Nanobody variants against pyridoxamine 5'-phosphate oxidase

A phenylalanine projects from a helix near the N-terminus of the target, pyridoxamine 5'-phosphate oxidase, with a glutamate one turn away and an acidic loop nearby. All structures here are modelled, and all effects on binding are predicted from them, not measured.

Target: MPTDTFRAIELLGRIPYGRVSASRRALPFTTVTRHLVLDDGRLMLRLHRGYDYHRALDGSVVAYEADNVNSGAADTWSVQFTGTARVAAPAAAERERFGATPRLADGEPFDPVFLRIEPEFVTLHWLTEVPAHHLAHSA

Starting nanobody, numbered sequentially along its chain: EVQLVESGGGLVQAGGSLRLSCVASGIRVRFALLAWYRQPPGNERDWVATIVLDKSGSADSVKGRFTVSRDNAKNTLYLQMNSLEPEDTATYYCWDVSRNIWGQGTLVTVSS

Computed backbone of the complex, before any changes:
Amino acid sequence: MPTDTFRAIELLGRIPYGRVSASRRALPFTTVTRHLVLDDGRLMLRLHRGYDYHRALDGSVVAYEADNVNSGAADTWSVQFTGTARVAAPAAAERERFGATPRLADGEPFDPVFLRIEPEFVTLHWLTEVPAHHLAHSA
Amino acid sequence: EVQLVESGGGLVQAGGSLRLSCVASGIRVRFALLAWYRQPPGNERDWVATIVLDKSGSADSVKGRFTVSRDNAKNTLYLQMNSLEPEDTATYYCWDVSRNIWGQGTLVTVSS
């Protein structure tokens, strides 16, 4: 049983944003997305339609990453997985759980589009027990 | 409105057993993605176990000793804790992962 998958799913539930990466016209791109962890362990993503990234993501194998590195916590984690992304309409309850959208995206009204991903190859990393950086008096 | 309420914590001797309950309202535990966490005194919250659909997983430190289960008729998530050790002393929390809703916690103290 892959313990990392269960751990990764709950870690993804602690934070609202991650980064999706794929190729568009043979060039890699990465974009920040709002996500929800669904009751079945899949992710739903919310993006701005006007950026047009959803066209490259739909039907593609993507990489997804989320982490707590900017949280101020002493121990940090990162979750990475791959999966096939599909444009999907969220159920009404799922849309409500996403909450309010930003009003603007690069000065234009935010226009949501949604994708769903099932995590397939999950990797979890921890950076712990960070060595003390010394003040000279501690010698 | 989703609410989670933990109970069943208390003082128990090392080697003993305890069953924690998490009663839910506003969701059906049969279909929810739920987890148990614990916060030892003076420490951050640690993952204990997660249940999703008909599968579950737990932290290595509790594997073989703790079991997560559901009672759909009572809309309740359980954590059965066996072979308790002083290191299991913590406040235990139930968490609805997909909705990001926590219970208030229940204290477990394991004495040596």

At the start, the binder's framework residues Y37 and W47 lie against the target helix. CDR2 meets target F6 and D40, while CDR3 reaches from target E10 to D39 and R97. This design is the first incumbent, the best so far, and each variant is built on the incumbent and compared with it.

The first replacement is G57→L in CDR2, where the glycine grazes target F6. Carrying it, the binder is predicted to bind less well than the incumbent. The variant has no reliable placement on the target, so crowding by the leucine is only a guess. G57 stays.

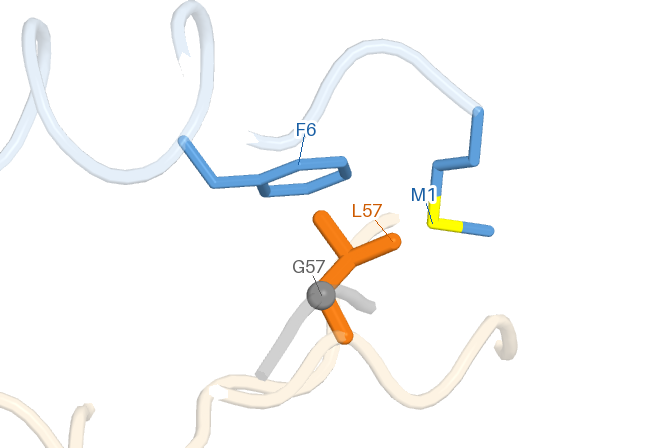
G57→L laid onto the earlier pose near target M1 and F6, with the old residue gray, the new one orange and the target's residues blue. Only one of the repeated predictions is pictured each time, with dashes for its possible hydrogen bonds; the discussion ignores those that don't recur across predictions.

S98→D/R99→F alters CDR3. Binder S98 rests on target L38 and hydrogen-bonds to target D39 and R97, while binder R99 forms a salt bridge with that same aspartate. Status of the pair: predicted affinity diminished versus the incumbent. New contacts are uncertain. Removing a positive charge and adding a negative one beside an acidic loop is plausibly unfavorable, but neither replacement is tested alone.

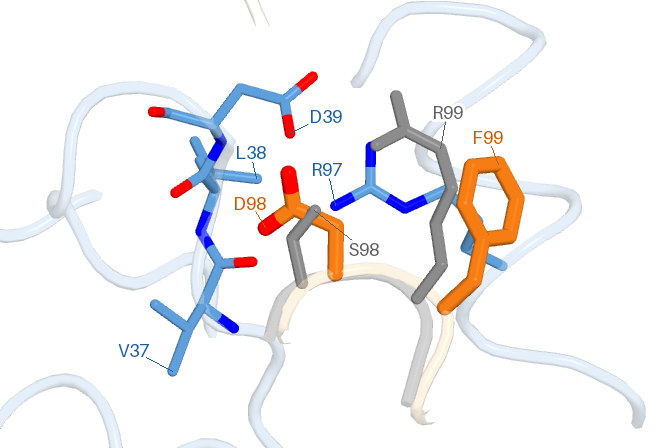
S98→D/R99→F laid onto the earlier pose, with target V37, L38, D39 and R97.

In T50→S/N100→T, the original threonine sits against target F6 and the asparagine skims target G13. With both replacements, modelled binding deteriorates versus the incumbent. No dependable pose emerges. Serine lacks a methyl group that may help cover the aromatic ring, though the loss could also come from position 100.

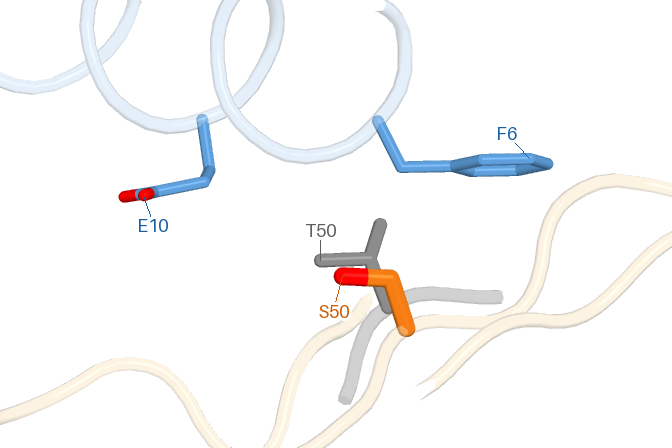
T50→S laid onto the earlier pose, with target F6 and E10.

V97→G removes a CDR3 side chain that leans on target E10. Carrying it, the binder is impaired in predicted binding relative to the incumbent. Its placement is unresolved. Glycine probably leaves a gap over the helix and may also loosen the loop.

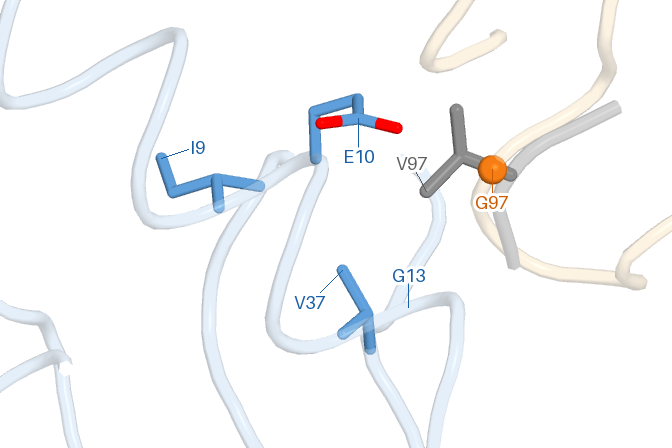
V97→G with target I9, E10, G13 and V37.

L53→F/G57→Y puts aromatic rings into CDR2, where the leucine contacts target D40 and the glycine just reaches target F6. Status of this variant: computed affinity below the incumbent's. The model cannot place it with confidence. Bulk at 57 is a suspect, given the earlier leucine there, but the phenylalanine may share the cost.

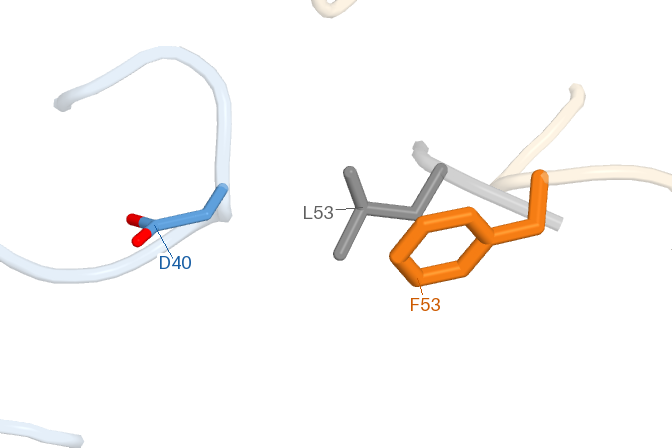
L53→F laid onto the earlier pose beside target D40.

L53→R exchanges the same leucine, lying against target D40, for a long cationic side chain. Predicted binding holds about steady versus the incumbent. The arginine keeps that contact, hydrogen-bonds to the D40 backbone and forms salt bridges with target D40 and E118, but also approaches target R42. Repulsion there and the cost of shedding water may offset the gains. L53 is kept.

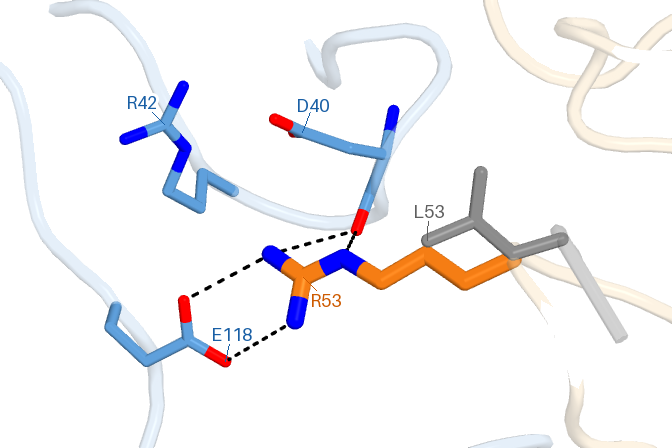
L53→R with target D40, R42 and E118.

L33→P changes a CDR1 leucine that touches target I9 and D39. Carrying proline, the binder is expected to bind more weakly than the incumbent. No trustworthy complex is available to inspect. Proline has less reach and no backbone NH, so it may both give up packing and distort the local backbone.

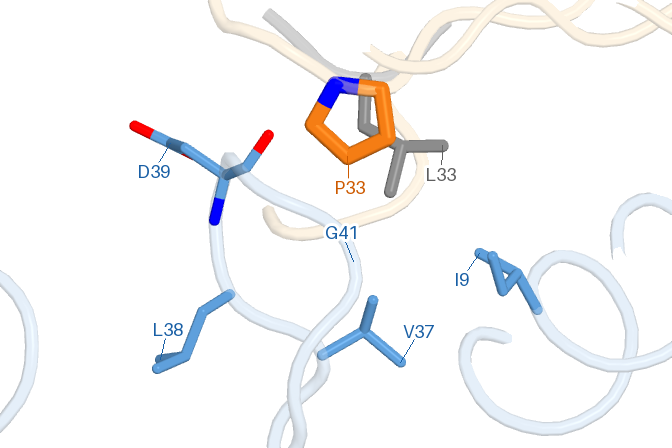
L33→P with target I9, V37, L38, D39 and G41.

V52→I adds one carbon to a CDR2 residue lodged against target F6 and D40. Status of V52→I: predicted affinity improved over the incumbent. Isoleucine keeps both neighbors and also reaches target I9, which binder L33 no longer touches. The longer branch probably fills the hydrophobic space beside F6 and I9 more snugly. This variant becomes the incumbent.

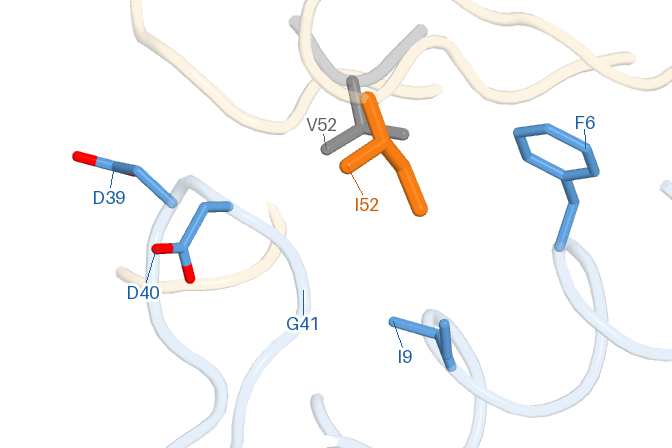
V52→I with target F6, I9, D39, D40 and G41.

S56→T concerns a CDR2 serine at the fringe of target F6. Computed binding stays level with the incumbent's. Threonine touches the ring just as faintly, so its methyl group apparently finds little to cover. The replacement is not carried forward.

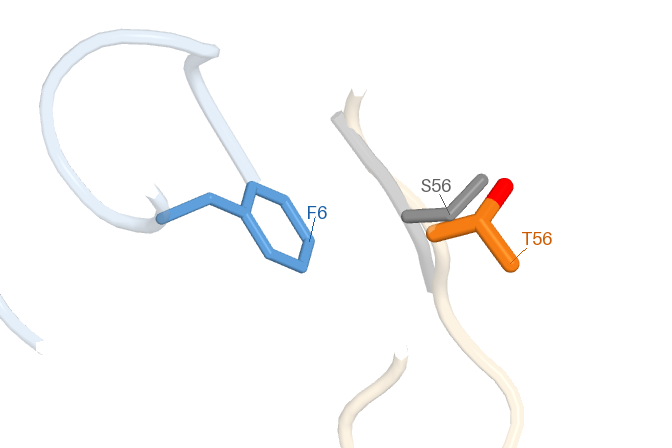
S56→T near target F6.

K55→R replaces a CDR2 lysine that lies along target F6. Carrying arginine, the binder is essentially unchanged from the incumbent in predicted binding. The new side chain covers target M1 as well as F6, and binder S98 rearranges its hydrogen bond to target R97. Contact with a presumably mobile chain end may be worth little. K55 stays.

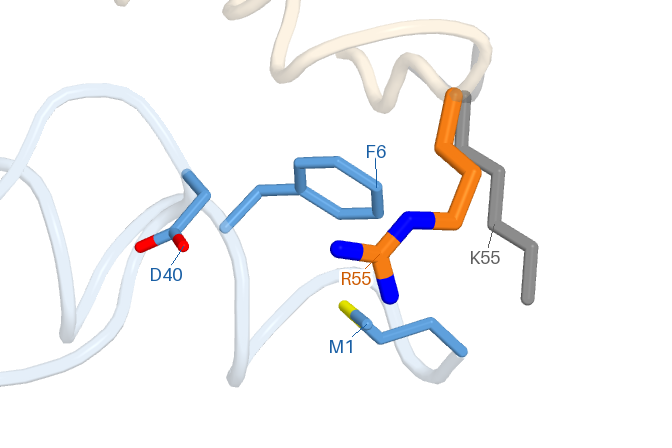
K55→R with target M1, F6 and D40.

L33→H revisits the CDR1 leucine, which in the incumbent rests on target D39. Status of L33→H: predicted affinity greatly diminished versus the incumbent. The bound arrangement is uncertain. Taken with the proline result, this suggests that the position suits leucine's flexible aliphatic shape better than a ring.

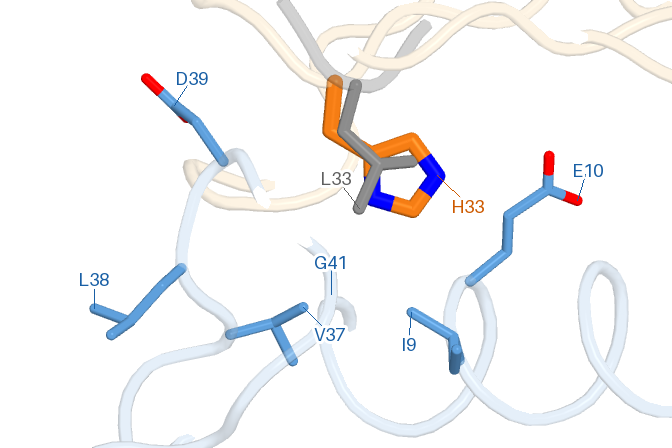
L33→H with target I9, E10, V37, L38, D39 and G41.

L53→R/N100→R replaces the leucine against target D40 and a CDR3 asparagine that now has no consistent target contact. With the pair, modelled binding improves over the incumbent. Binder R53 again makes a salt bridge and a backbone hydrogen bond with target D40, still near target R42. Binder R100 settles against target G13 and R14 and hydrogen-bonds to the R14 backbone. Elsewhere, binder W95 gives up packing against R14 and gains a hydrogen bond to target E10, and binder S98 gains one to target R97.

Since L53→R alone is neutral on the earlier background, R100's hold on the helix is a likely contributor, though no variant isolates it. Both arginines enter the incumbent.

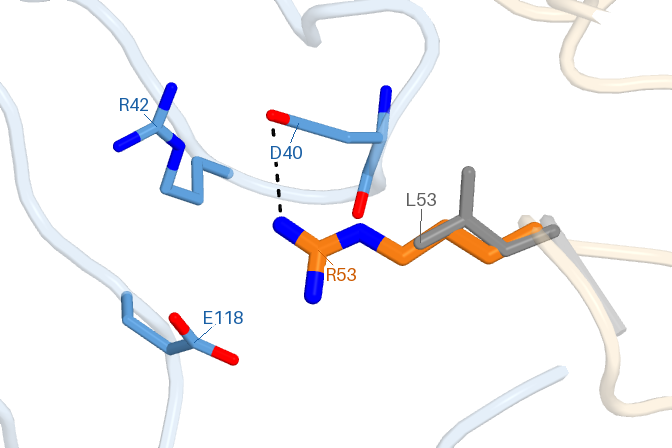
L53→R in the paired variant, with target D40, R42 and E118.

G57→W puts tryptophan where glycine brushes target F6. Carrying it, the binder is severely impaired in predicted binding relative to the incumbent. It yields no credible pose. Every variant with a large residue here has lost ground, which suggests either little room or a backbone shape that needs glycine.

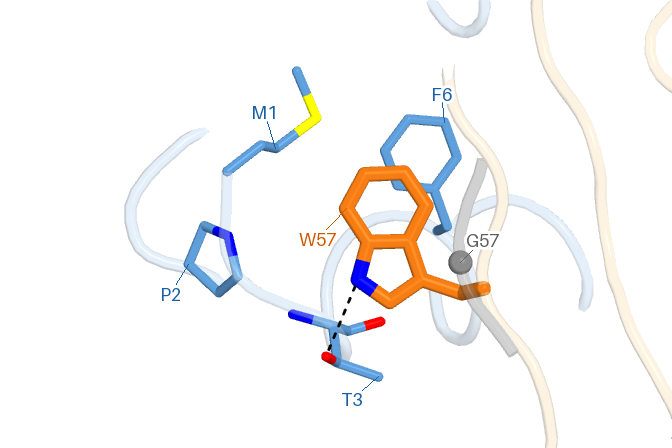
G57→W with target M1, P2, T3 and F6.

S56→T returns on the current background, where the serine still only grazes target F6. Status of S56→T: computed affinity about the same as the incumbent's. Threonine's contact is again marginal, consistent with a position at the rim of the interface. S56 is retained.

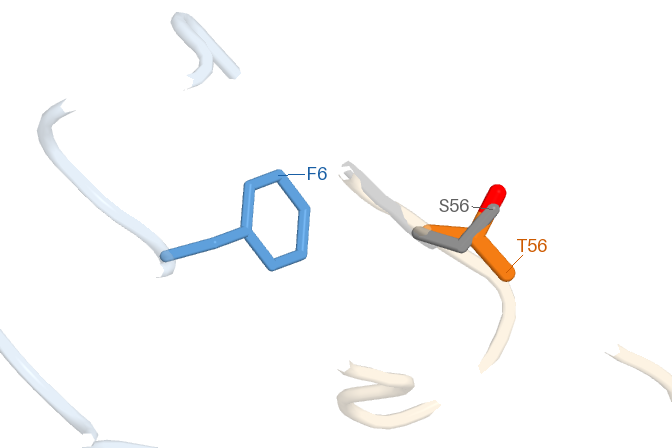
S56→T beside target F6.

V97→T swaps a methyl for a hydroxyl on the binder valine that presses against target E10. Predicted binding improves greatly over the incumbent. Threonine preserves the packing and adds a hydrogen bond to E10. Binder S98 also gains a hydrogen bond to the backbone of target V37, binder Y37 loses its contacts with target R14, and binder R53 is no longer close to target R42. The likely advantage is that threonine gives a partly covered carboxylate a polar partner while keeping the branched shape that glycine lacks. The replacement is kept.

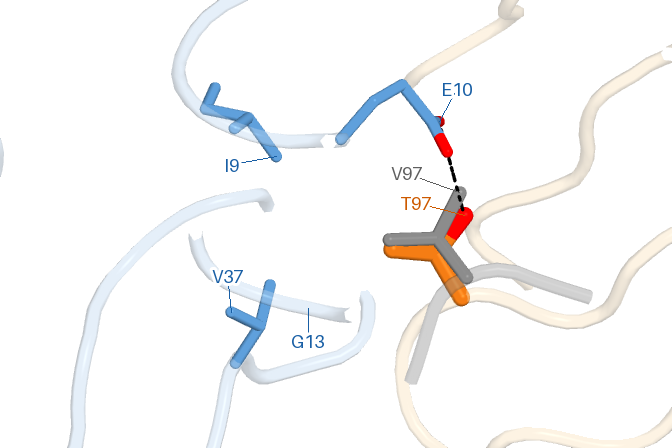
V97→T with target I9, E10, G13 and V37.

The best design overall carries V52→I/L53→R/V97→T/N100→R. It is predicted to bind far better than the start, and its interface is modelled with confidence.

Final nanobody: EVQLVESGGGLVQAGGSLRLSCVASGIRVRFALLAWYRQPPGNERDWVATIIRDKSGSADSVKGRFTVSRDNAKNTLYLQMNSLEPEDTATYYCWDTSRRIWGQGTLVTVSS

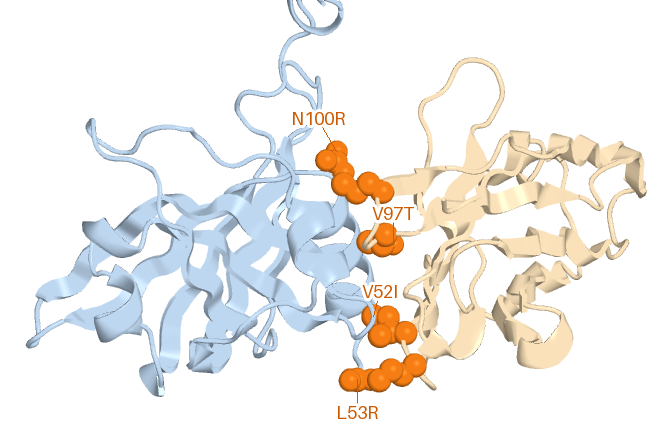
The whole final complex, with the target pale blue, the binder pale orange and the side chains that differ from the start shown as orange spheres.

The predictions favor a binder that surrounds target E10 with hydrogen-bond donors, here Y37, T50, W95 and T97, with a small branched hydroxyl side chain especially suited to position 97. Target F6 and I9 call for hydrophobic cover: binder W47 and T50 lie against the ring, and I52 spans both residues. At the acidic loop, binder L33 rests on target D39 and binder R99 pairs with its charge, while binder S98 hydrogen-bonds to target R97 and the backbone of target V37.

The added arginines are favored as a pair. In the final model, binder R100 hydrogen-bonds to the backbone of target G13 and R14, whereas binder R53 shows only packing against target D40, so its salt bridge should not be counted on. Conservative replacements at binder positions 55 and 56 make little difference. The predictions argue against bulk at 57, proline or histidine at 33, and glycine at 97. They also disfavor S98→D/R99→F and T50→S/N100→T, each judged only as a pair.